# Fitting a minibinder to Ixodes acireductone dioxygenase

The surface covered on this target, the Fe(2+)-requiring acireductone dioxygenase from Ixodes, had two main parts: a largely hydrophobic patch bordered by a helix and several loops, and a neighbouring strand near the N-terminus. A 79-residue minibinder laid its first helix on the patch and its first strand beside the target's strand. All structures and binding outcomes below were predicted from modeled complexes, not measured.

Target sequence: MFRSLNFHLFFLKASSTEDGERELQSLMQQLGWYRKRDEIMDPNISMDKKTLQAMGGEHRHPDMEVRYIKQGACYFDVRDSQDRWVRIEVSAGDHIVLPPKIYHRFNPSIIKEVTVMCIIVPEGFTYTAEFRET

Starting binder: MVLLFSRLVYLLYQLYYNPDLTEEEIRELAEEIAEVAEEIARFSPRLRFGMRVYVEDDDDNDELRYRVVYNGNGIRWEQ

Predicted starting complex, target first:
């Protein structure tokens, strides 16, 4: 019997950025996940072509993702079990968890305000991307 | 409420990366994940929560499914 998990996507919306920060600190303290970097995206500043292609390209990796939106709002596109795009909006104070091996993309060109996204990773995850052939 | 998100992430980590889970343990784990997610939604009336939890065997019509309460923030309930 071959086991596979169908699409499931989790995100936690907080009622305030204070609640979102509290959850972020608990994740890092309880599980030892760490804040690798922040991505700062300004809709009034052009991103270089290489960065846009990497973020906007449909890809997957074996490592689950945890992201926290510290400021602004953005969209995550993920493939469901029928290979359809599902668009998830996240904004300041929100956490999102992406399952491993799910195809997804991130389109920074549609953001409407300065957005700060925290990249939270566990030890040992490399996030080596596999881009989807079209 | 704060520990519930960390517990959710821990359970997801076990579901995805523990190679020793039996089919029964996978179903039980997925049910616990759904319960934790519903608990998170109950503990913060202003907390907006969107989730789809789905466990299915590729080889046949394994019908383990979860019902998650959506609060209308862009997440759809799948039937």
């Amino acid at each position: 019997m071959f086991r596979s998990l169908n699409f499931h996507l989790f995100f936690l919306k907080a009622s305030s950025t204070e609640d979102g920060e509290r959850e972020l600190q608990s994740l890092m303290q309880q599980l030892g996940w760490y804040r690798k970097r922040d991505e700062i995206m300004d809709p009034n500043i052009s991103m270089d072509k290489k960065t846009l292609q990497a973020m906007g390209g449909e890809h997957r990796h074996p490592d689950m993702e945890v992201r926290y939106i510290k400021q602004g709002a953005c969209y995550f596109d993920v493939r469901d079990s029928q290979d359809r795009w599902v668009r998830i909006e996240v904004s300041a104070g929100d956490h999102i968890v992406l399952p491993p091996k799910i195809y997804h993309r991130f389109n920074p060109s549609i953001i409407k305000e300065v957005t700060v996204m925290c990249i939270i990773v566990p030890e040992g995850f490399t996030y080596t991307a596999e881009f989807r052939e079209t | 409420m704060v520990l519930l998100f960390s517990r959710l992430v821990y359970l997801l980590y076990q579901l995805y990366y523990n190679p020793d889970l039996t089919e029964e343990e996978i179903r039980e784990l997925a049910e616990e994940i759904a319960e934790v997610a519903e608990e998170i939604a109950r503990f913060s009336p202003r907390l907006r929560f969107g989730m789809r939890v789905y466990v299915e065997d590729d080889d046949d019509n394994d019908e383990l499914r979860y019902r998650v309460v959506y609060n209308g923030n862009g997440i759809r309930w799948e039937q």

At the start, binder Phe5 sat among target Leu12, Glu23, Leu27, His95 and Val97, while binder Tyr16 and Tyr17, farther along the helix, reached the loops around target Pro100. Each design was built from and compared with the best one so far, called the reference. Substitutions always refer to the binder.

## The first helix and the neighbouring strand

The first design was Val2His + Ser6Trp + Tyr16Met, and its predicted outcome was a loss of affinity. Binder Val2 had rested on target Arg22, Ser6 had hydrogen-bonded to target Ser26 and the Leu27 backbone, and Tyr16 had covered target Leu5, Pro99 and Pro100. The variant could not be placed reliably. Tryptophan may have been too bulky for a site so near the target helix, though its effect was not isolated.

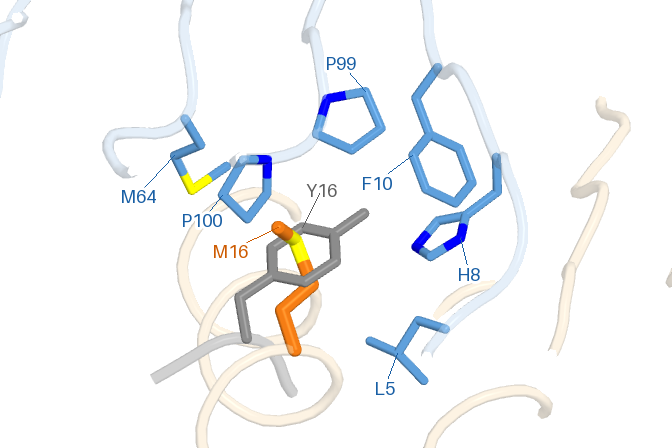
Tyr16Met, overlaid on the earlier pose near target Leu5, Pro99 and Pro100, with the old side chain gray, the new one orange and target residues blue. Only one of the repeated predictions is pictured each time, with dashes for its possible hydrogen bonds; the description keeps to bonds found in a majority of the models.

In terms of predicted binding, Tyr13Arg + Val55Lys + Asp59Asn was a step backward. Binder Tyr13 had lain against target Met64 and Phe125, Val55 had grazed target Leu5, and Asp59 had touched target Met1. No dependable pose emerged. Putting positive charges beside nonpolar partners was a plausible cause, since a charge is costly to remove from water.

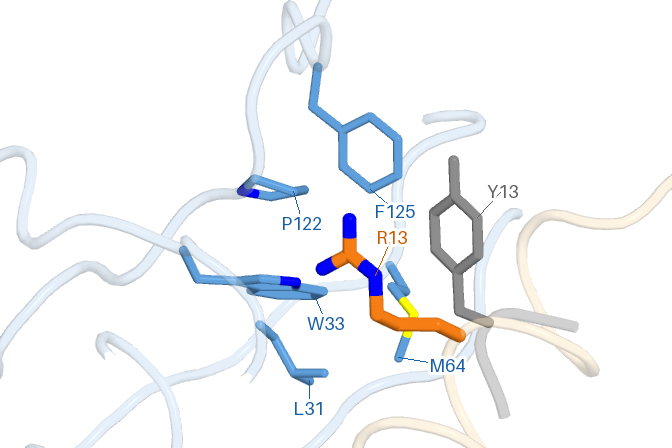
Tyr13Arg, overlaid on the earlier pose near target Trp33, Met64 and Phe125.

Next came Tyr17Phe + Met51His + Glu78Lys, which worsened modeled binding. Binder Tyr17 had hydrogen-bonded to the backbone of target Pro62 and Met64 while contacting target Met64, Pro100 and Phe125. Binder Met51 had leaned on target Phe10, and Glu78 had only brushed target Arg84. Phenylalanine lacks tyrosine's hydrogen-bonding hydroxyl and histidine is more polar than methionine, so either could have hurt, but the new complex was too uncertain to inspect.

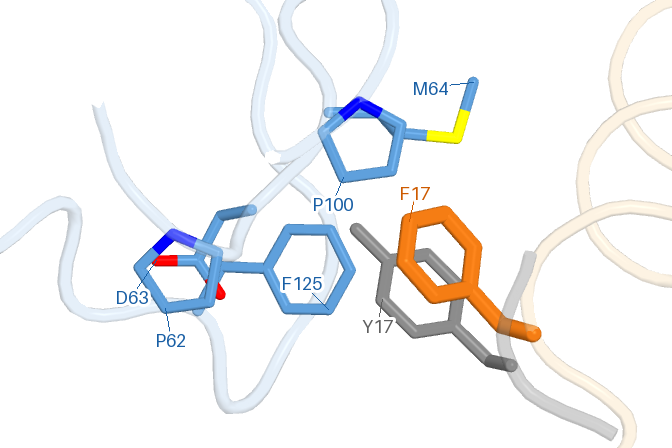
Tyr17Phe, overlaid on the earlier pose beside target Pro62, Met64 and Pro100.

The Arg52Leu form was predicted to grip the target more tightly. Arginine had skimmed target Phe7 and His8, and leucine added a light touch on target Leu9. Elsewhere, binder Ser6 traded its bond to target Ser26 for packing against target Leu27, while binder Tyr16 and Asp58 left target Leu5 and Phe2, respectively. These changes did not clearly explain the gain, though an uncharged side chain may have suited this mostly hydrophobic strand. The design became the reference.

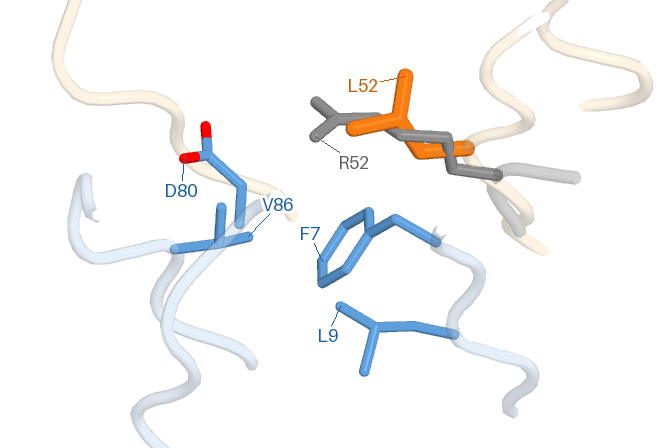
Arg52Leu with target Phe7, Leu9, Asp80 and Val86.

For Tyr17Leu + Arg27Leu + Gly50Glu, the prediction was a large loss of affinity. Binder Arg27 had scarcely reached target Arg3, and Gly50 had lain lightly along target Leu9 to Phe11. No trustworthy pose was found. Leucine could not supply the hydroxyl of binder Tyr17, and glutamate introduced bulk and charge beside the target strand, leaving at least two suspects.

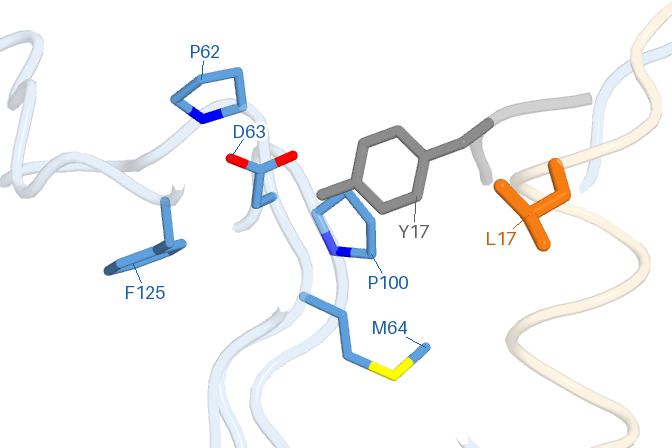
Tyr17Leu with target Pro62, Met64, Pro100 and Phe125.

In computed binding, Leu47Gln + Tyr54Ser + Gln79Trp fell behind the reference. Binder residue 47 moved from target Ala14 to target Lys13, bonding to its backbone. Binder Ser54 bonded to the backbone of target Asn6 but gave up tyrosine's packing against target Asn6 and Phe7, and binder residue 79 still had no steady partner. The pose shifted, taking binder Leu3 and Ser6 off target Gln30. The new polar contacts, including a salt bridge from binder Arg48 to target Asp94, apparently did not repay the lost packing.

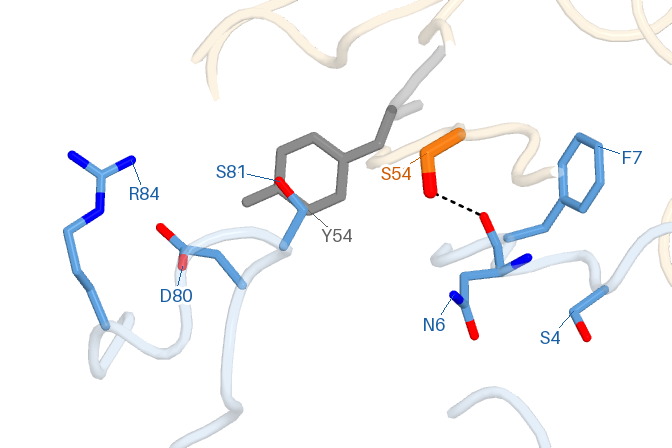
Tyr54Ser with target Asn6, Phe7 and Ser81.

## The two ends of the first helix

Phe5Leu + Tyr16Trp + Trp77Leu weakened predicted binding. Binder Leu5 kept target Leu12 and His95 but exchanged target Phe10 and Val97 for Glu23 and Leu27. Binder Trp16 lost tyrosine's hydrogen bond to target His8 and picked up target Phe7 and Val97, while binder residue 77 had no steady contact in either form. Leucine may have filled the hydrophobic site less fully than a phenyl ring, but the three effects could not be separated.

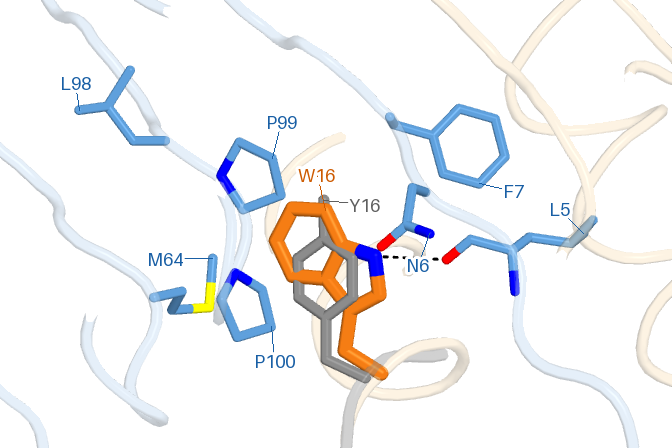
Tyr16Trp with target Phe7, Met64, Pro99 and Pro100.

The Leu3Ser + Tyr16Trp + Leu47Asp form held the target more tightly in the prediction. Where binder Leu3 had rested on target Gln30, serine hydrogen-bonded to target Glu23 and, through its backbone, to target Ser26, a sensible match for this polar side of the helix. Binder Trp16 again swapped target His8 for Phe7 while keeping Met64, Pro99 and Pro100. Binder Asp47 left target Ala14 and only grazed target Lys13. Tryptophan had now appeared in both a loss and a gain, so its own value was unclear. All three substitutions were carried forward.

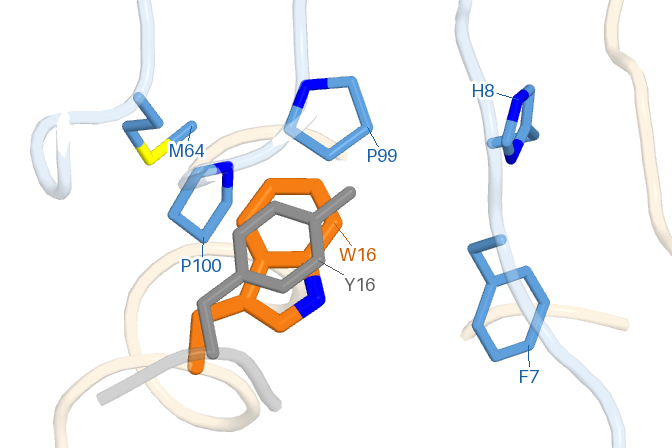
Tyr16Trp with target Phe7, His8, Met64, Pro99 and Pro100.

## Along the strands and the helix face

The predicted result of Tyr10Pro + Arg48His + Glu56Gln was a large drop in affinity. Binder Arg48 had paired backbones with target Lys13 and contacted target Ser15, whereas histidine merely brushed target Phe11. Binder residue 10 exchanged target Gln30 for Leu27, and residue 56 remained peripheral. The pose moved, and binder Ser3 lost both its hydrogen bonds. Proline has no amide hydrogen to continue a helix, so distortion of the first helix may have contributed.

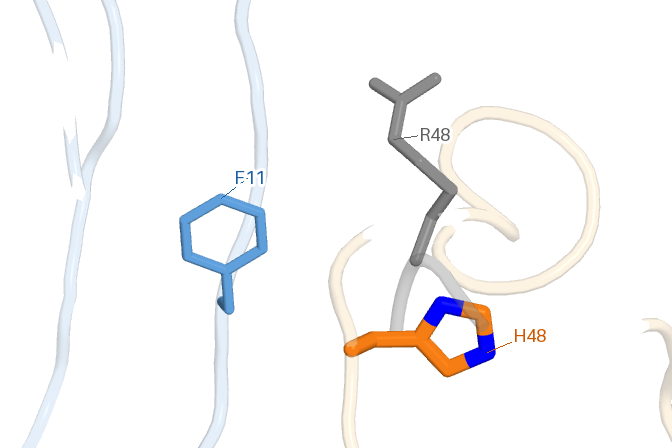
Arg48His near target Phe11, with the old binder overlaid on the new pose.

For modeled binding, Glu56Gly alone was a step down. Glutamate had made only glancing contact with target Ser4 and Asn6, and glycine retained the former. The clearer losses lay elsewhere, with binder Val2, Tyr17 and Leu52 leaving target Gln30, Phe125 and Val86, respectively. Glycine's flexibility may have loosened the binder strand.

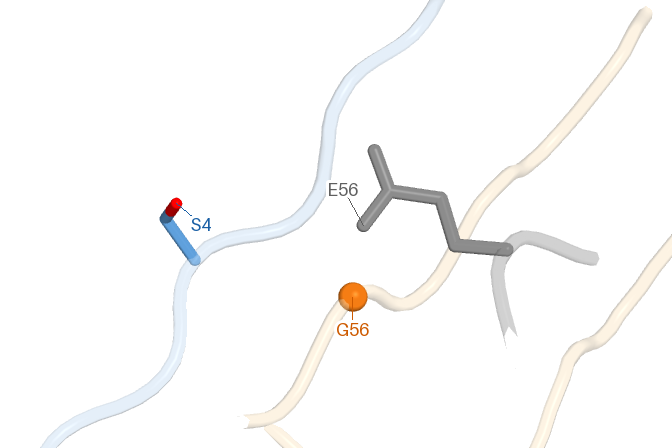
Glu56Gly near target Ser4, with the old binder overlaid on the new pose.

Then came Gly50Ser + Val55Ile + Arg76Tyr, which sharply worsened predicted binding. In a shifted pose, the backbone partner of binder residue 50 changed from target Phe11 to Phe10. Binder residue 55 lost target Arg3 and Leu5, and binder residue 76 lost its backbone bond to target Arg87. This suggested that the strand pairing had slipped out of register.

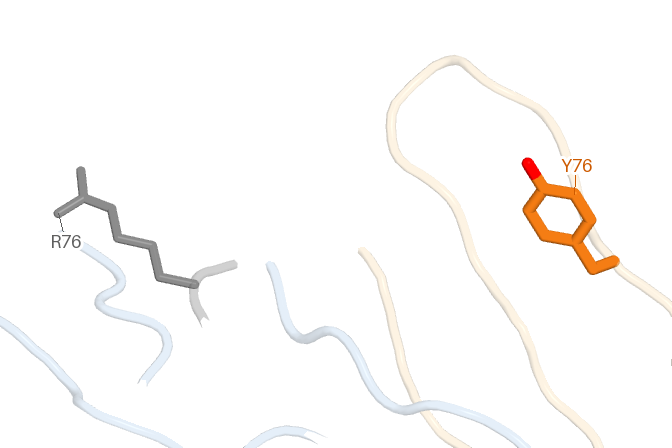
Arg76Tyr, with the old binder overlaid on the new pose and no target residue near enough to draw.

The Ser6Thr form was expected to bind about as tightly as the reference. Threonine kept serine's hydrogen bonds to target Glu23 and Ser26 and added packing against target Leu31, but the bond to the target Leu27 backbone disappeared, as did that from binder Ser3 to target Ser26. Either small hydroxyl side chain seemed acceptable, and the reference kept serine.

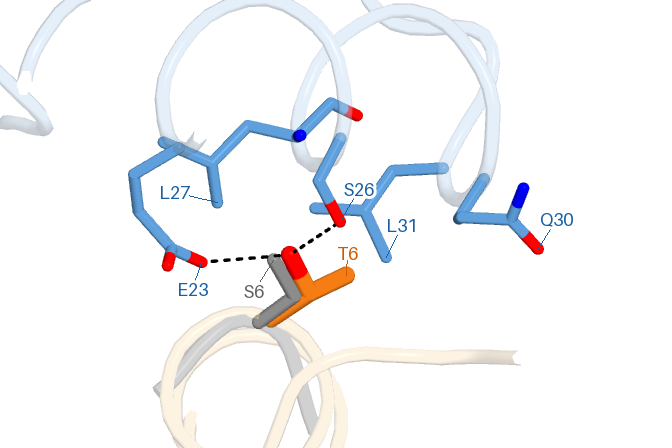
Ser6Thr with target Glu23, Ser26, Leu27, Gln30 and Leu31.

With Ser3Val + Ala30Leu + Tyr66Phe, predicted affinity fell. Binder Val3 lost serine's bonds to target Glu23 and Ser26, and Phe66 lost a faint contact with target Ser81. Binder Leu30 reached target Phe7, where alanine had had no steady partner. That extra hydrophobic contact may have been too little to offset the missing polar anchor.

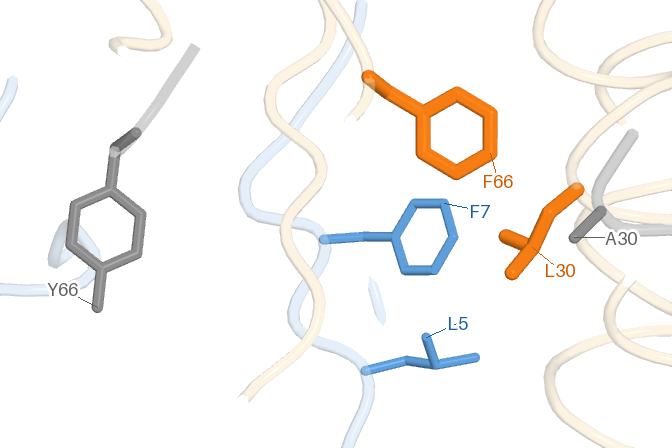
Tyr66Phe and Ala30Leu with target Leu5 and Phe7, the old binder overlaid on the new pose.

In terms of predicted binding, Val9Ser + Ala30Gln + Phe49Ile was an improvement. Binder residue 9 moved from target Leu27 and Leu31 to Phe10, Gln30 reached target Phe2, and Ile49 only skimmed target Phe11 and Leu12, where phenylalanine had pressed on Leu12. Meanwhile, binder Phe5 gained target Phe10, Phe11 and Val97, although binder Ser3 and Ser6 lost their bonds to target Ser26. Smaller neighbours may have let that ring settle deeper. The three substitutions entered the reference together.

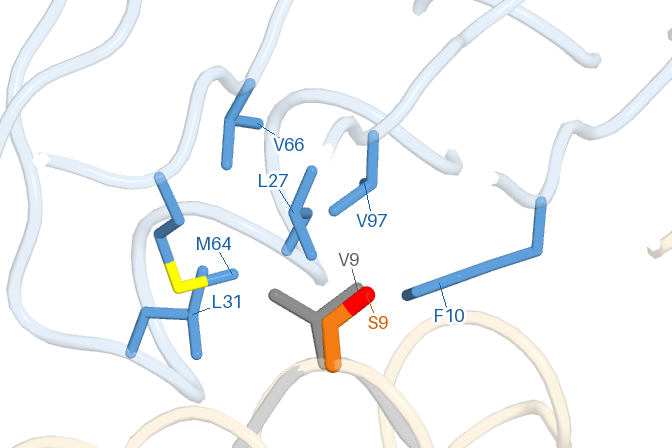
Val9Ser with target Phe10, Leu27, Leu31 and Val97.

## The paired strands and the hydrophobic patch

Gly50Ser + Leu52Val + Trp77Leu made modeled binding much worse. Binder Gly50 had paired with the backbone of target Phe11, and Leu52 with that of target His8 and Leu9. Binder Trp77, once without a steady partner, had by now bonded to target Asp80 and covered target Arg84 and Val86. The variant had no reliable pose. Leucine could not donate tryptophan's side-chain hydrogen bond, and the other substitutions may have disturbed the pairing.

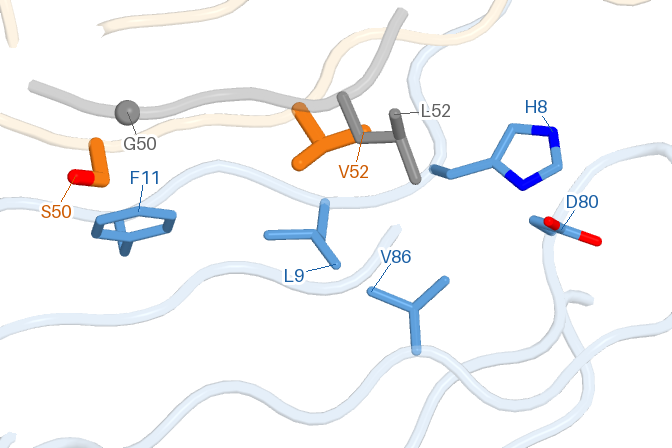
Leu52Val and Gly50Ser, overlaid on the earlier pose near target His8, Leu9, Phe11 and Val86.

The Val2Ala + Phe5Val + Ser6Ala form was predicted to grip far less tightly. Of phenylalanine's broad set of partners, binder Val5 kept only target Leu12 and Glu23. Binder Ala2 left target Gln30, Ala6 lost the hydrogen bond to target Glu23, and the pose shifted. Shrinking all three side chains probably left this end of the interface underfilled.

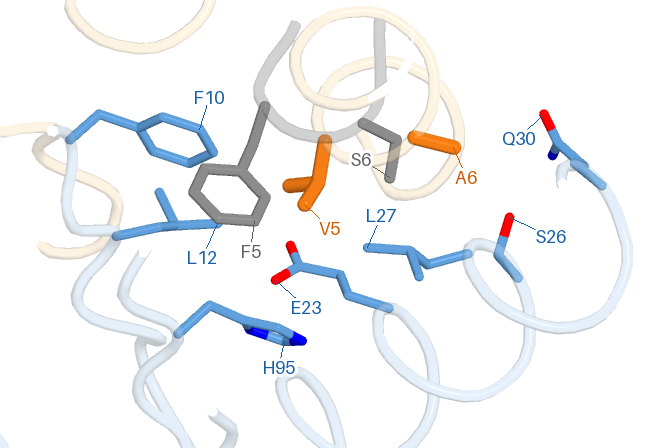
Phe5Val and Ser6Ala with target Phe10, Leu12, Glu23 and Leu27.

For Glu31Asp + Glu56Leu + Gly74Leu, the computed outcome was a large loss of affinity. Binder residue 31 stayed out of steady contact. Binder residue 56 moved from the vicinity of target Arg3 and Ser4 to target Trp85 and Arg87, while binder residue 74 drifted from target Arg87 and Ile88 toward Phe11. The new contacts of Leu56 thus seemed to reflect displaced strands more than a better fit.

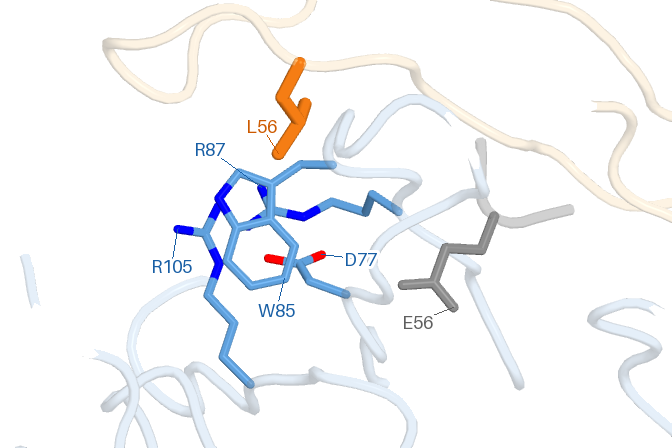
Glu56Leu near target Trp85 and Arg87, with the old binder overlaid on the new pose.

In predicted binding, Gly50Glu alone was a long step backward. Glycine had bonded backbone to backbone with target Phe11, and with glutamate the binder could not be positioned with confidence. Every design with serine or glutamate here fared much worse, suggesting little room for a side chain, although only glutamate was tested alone.

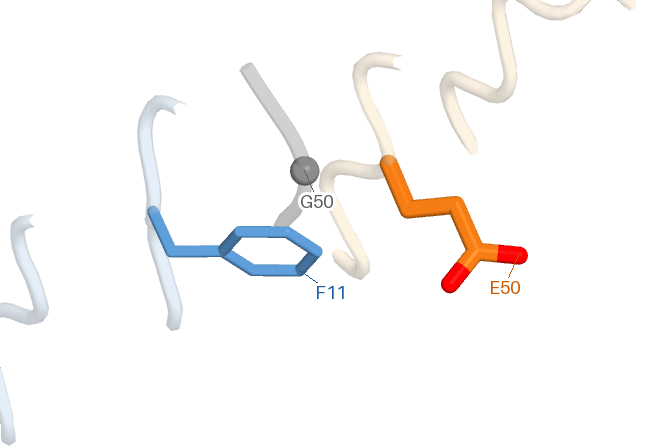
Gly50Glu beside target Phe11.

## What this surface asked of a binder

The best design overall came from Val9Ser + Ala30Gln + Phe49Ile, added to Arg52Leu and Leu3Ser + Tyr16Trp + Leu47Asp. It was predicted to bind far better than the starting binder, with a confidently modeled interface.

Final binder: MVSLFSRLSYLLYQLWYNPDLTEEEIRELQEEIAEVAEEIARFSPRDRIGMLVYVEDDDDNDELRYRVVYNGNGIRWEQ

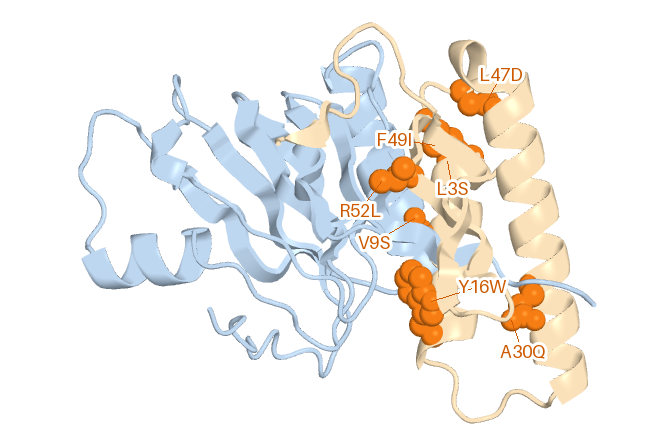
The final complex, with the target pale blue, the binder pale orange and side chains that differ from the start as orange spheres.

On the binder's first helix, the predictions favored aromatic anchors: Phe5 in the hydrophobic patch, Tyr13 against target Trp33 and Met64, a large ring at position 16 over target Pro99 and Pro100, and Tyr17 bonding to the target's loop backbone. Small hydroxyl side chains suited binder positions 3 and 6, facing target Glu23. Most of these preferences were inferred from combined substitutions.

Along the strands, the predictions favored backbone pairing from binder Arg48, Gly50, Leu52 and Tyr54 to the target stretch from Asn6 to Lys13, and from binder Arg76 and Glu78 to target Arg87 and Trp85, with binder Trp77 packed alongside. Single substitutions supported glycine over glutamate at binder position 50, leucine over arginine at 52, and glutamate over glycine at 56. The changes to avoid, by these predictions, were adding a side chain at position 50, shrinking the aromatic anchors, putting proline in the first helix, and gaining contacts at the expense of the strand register.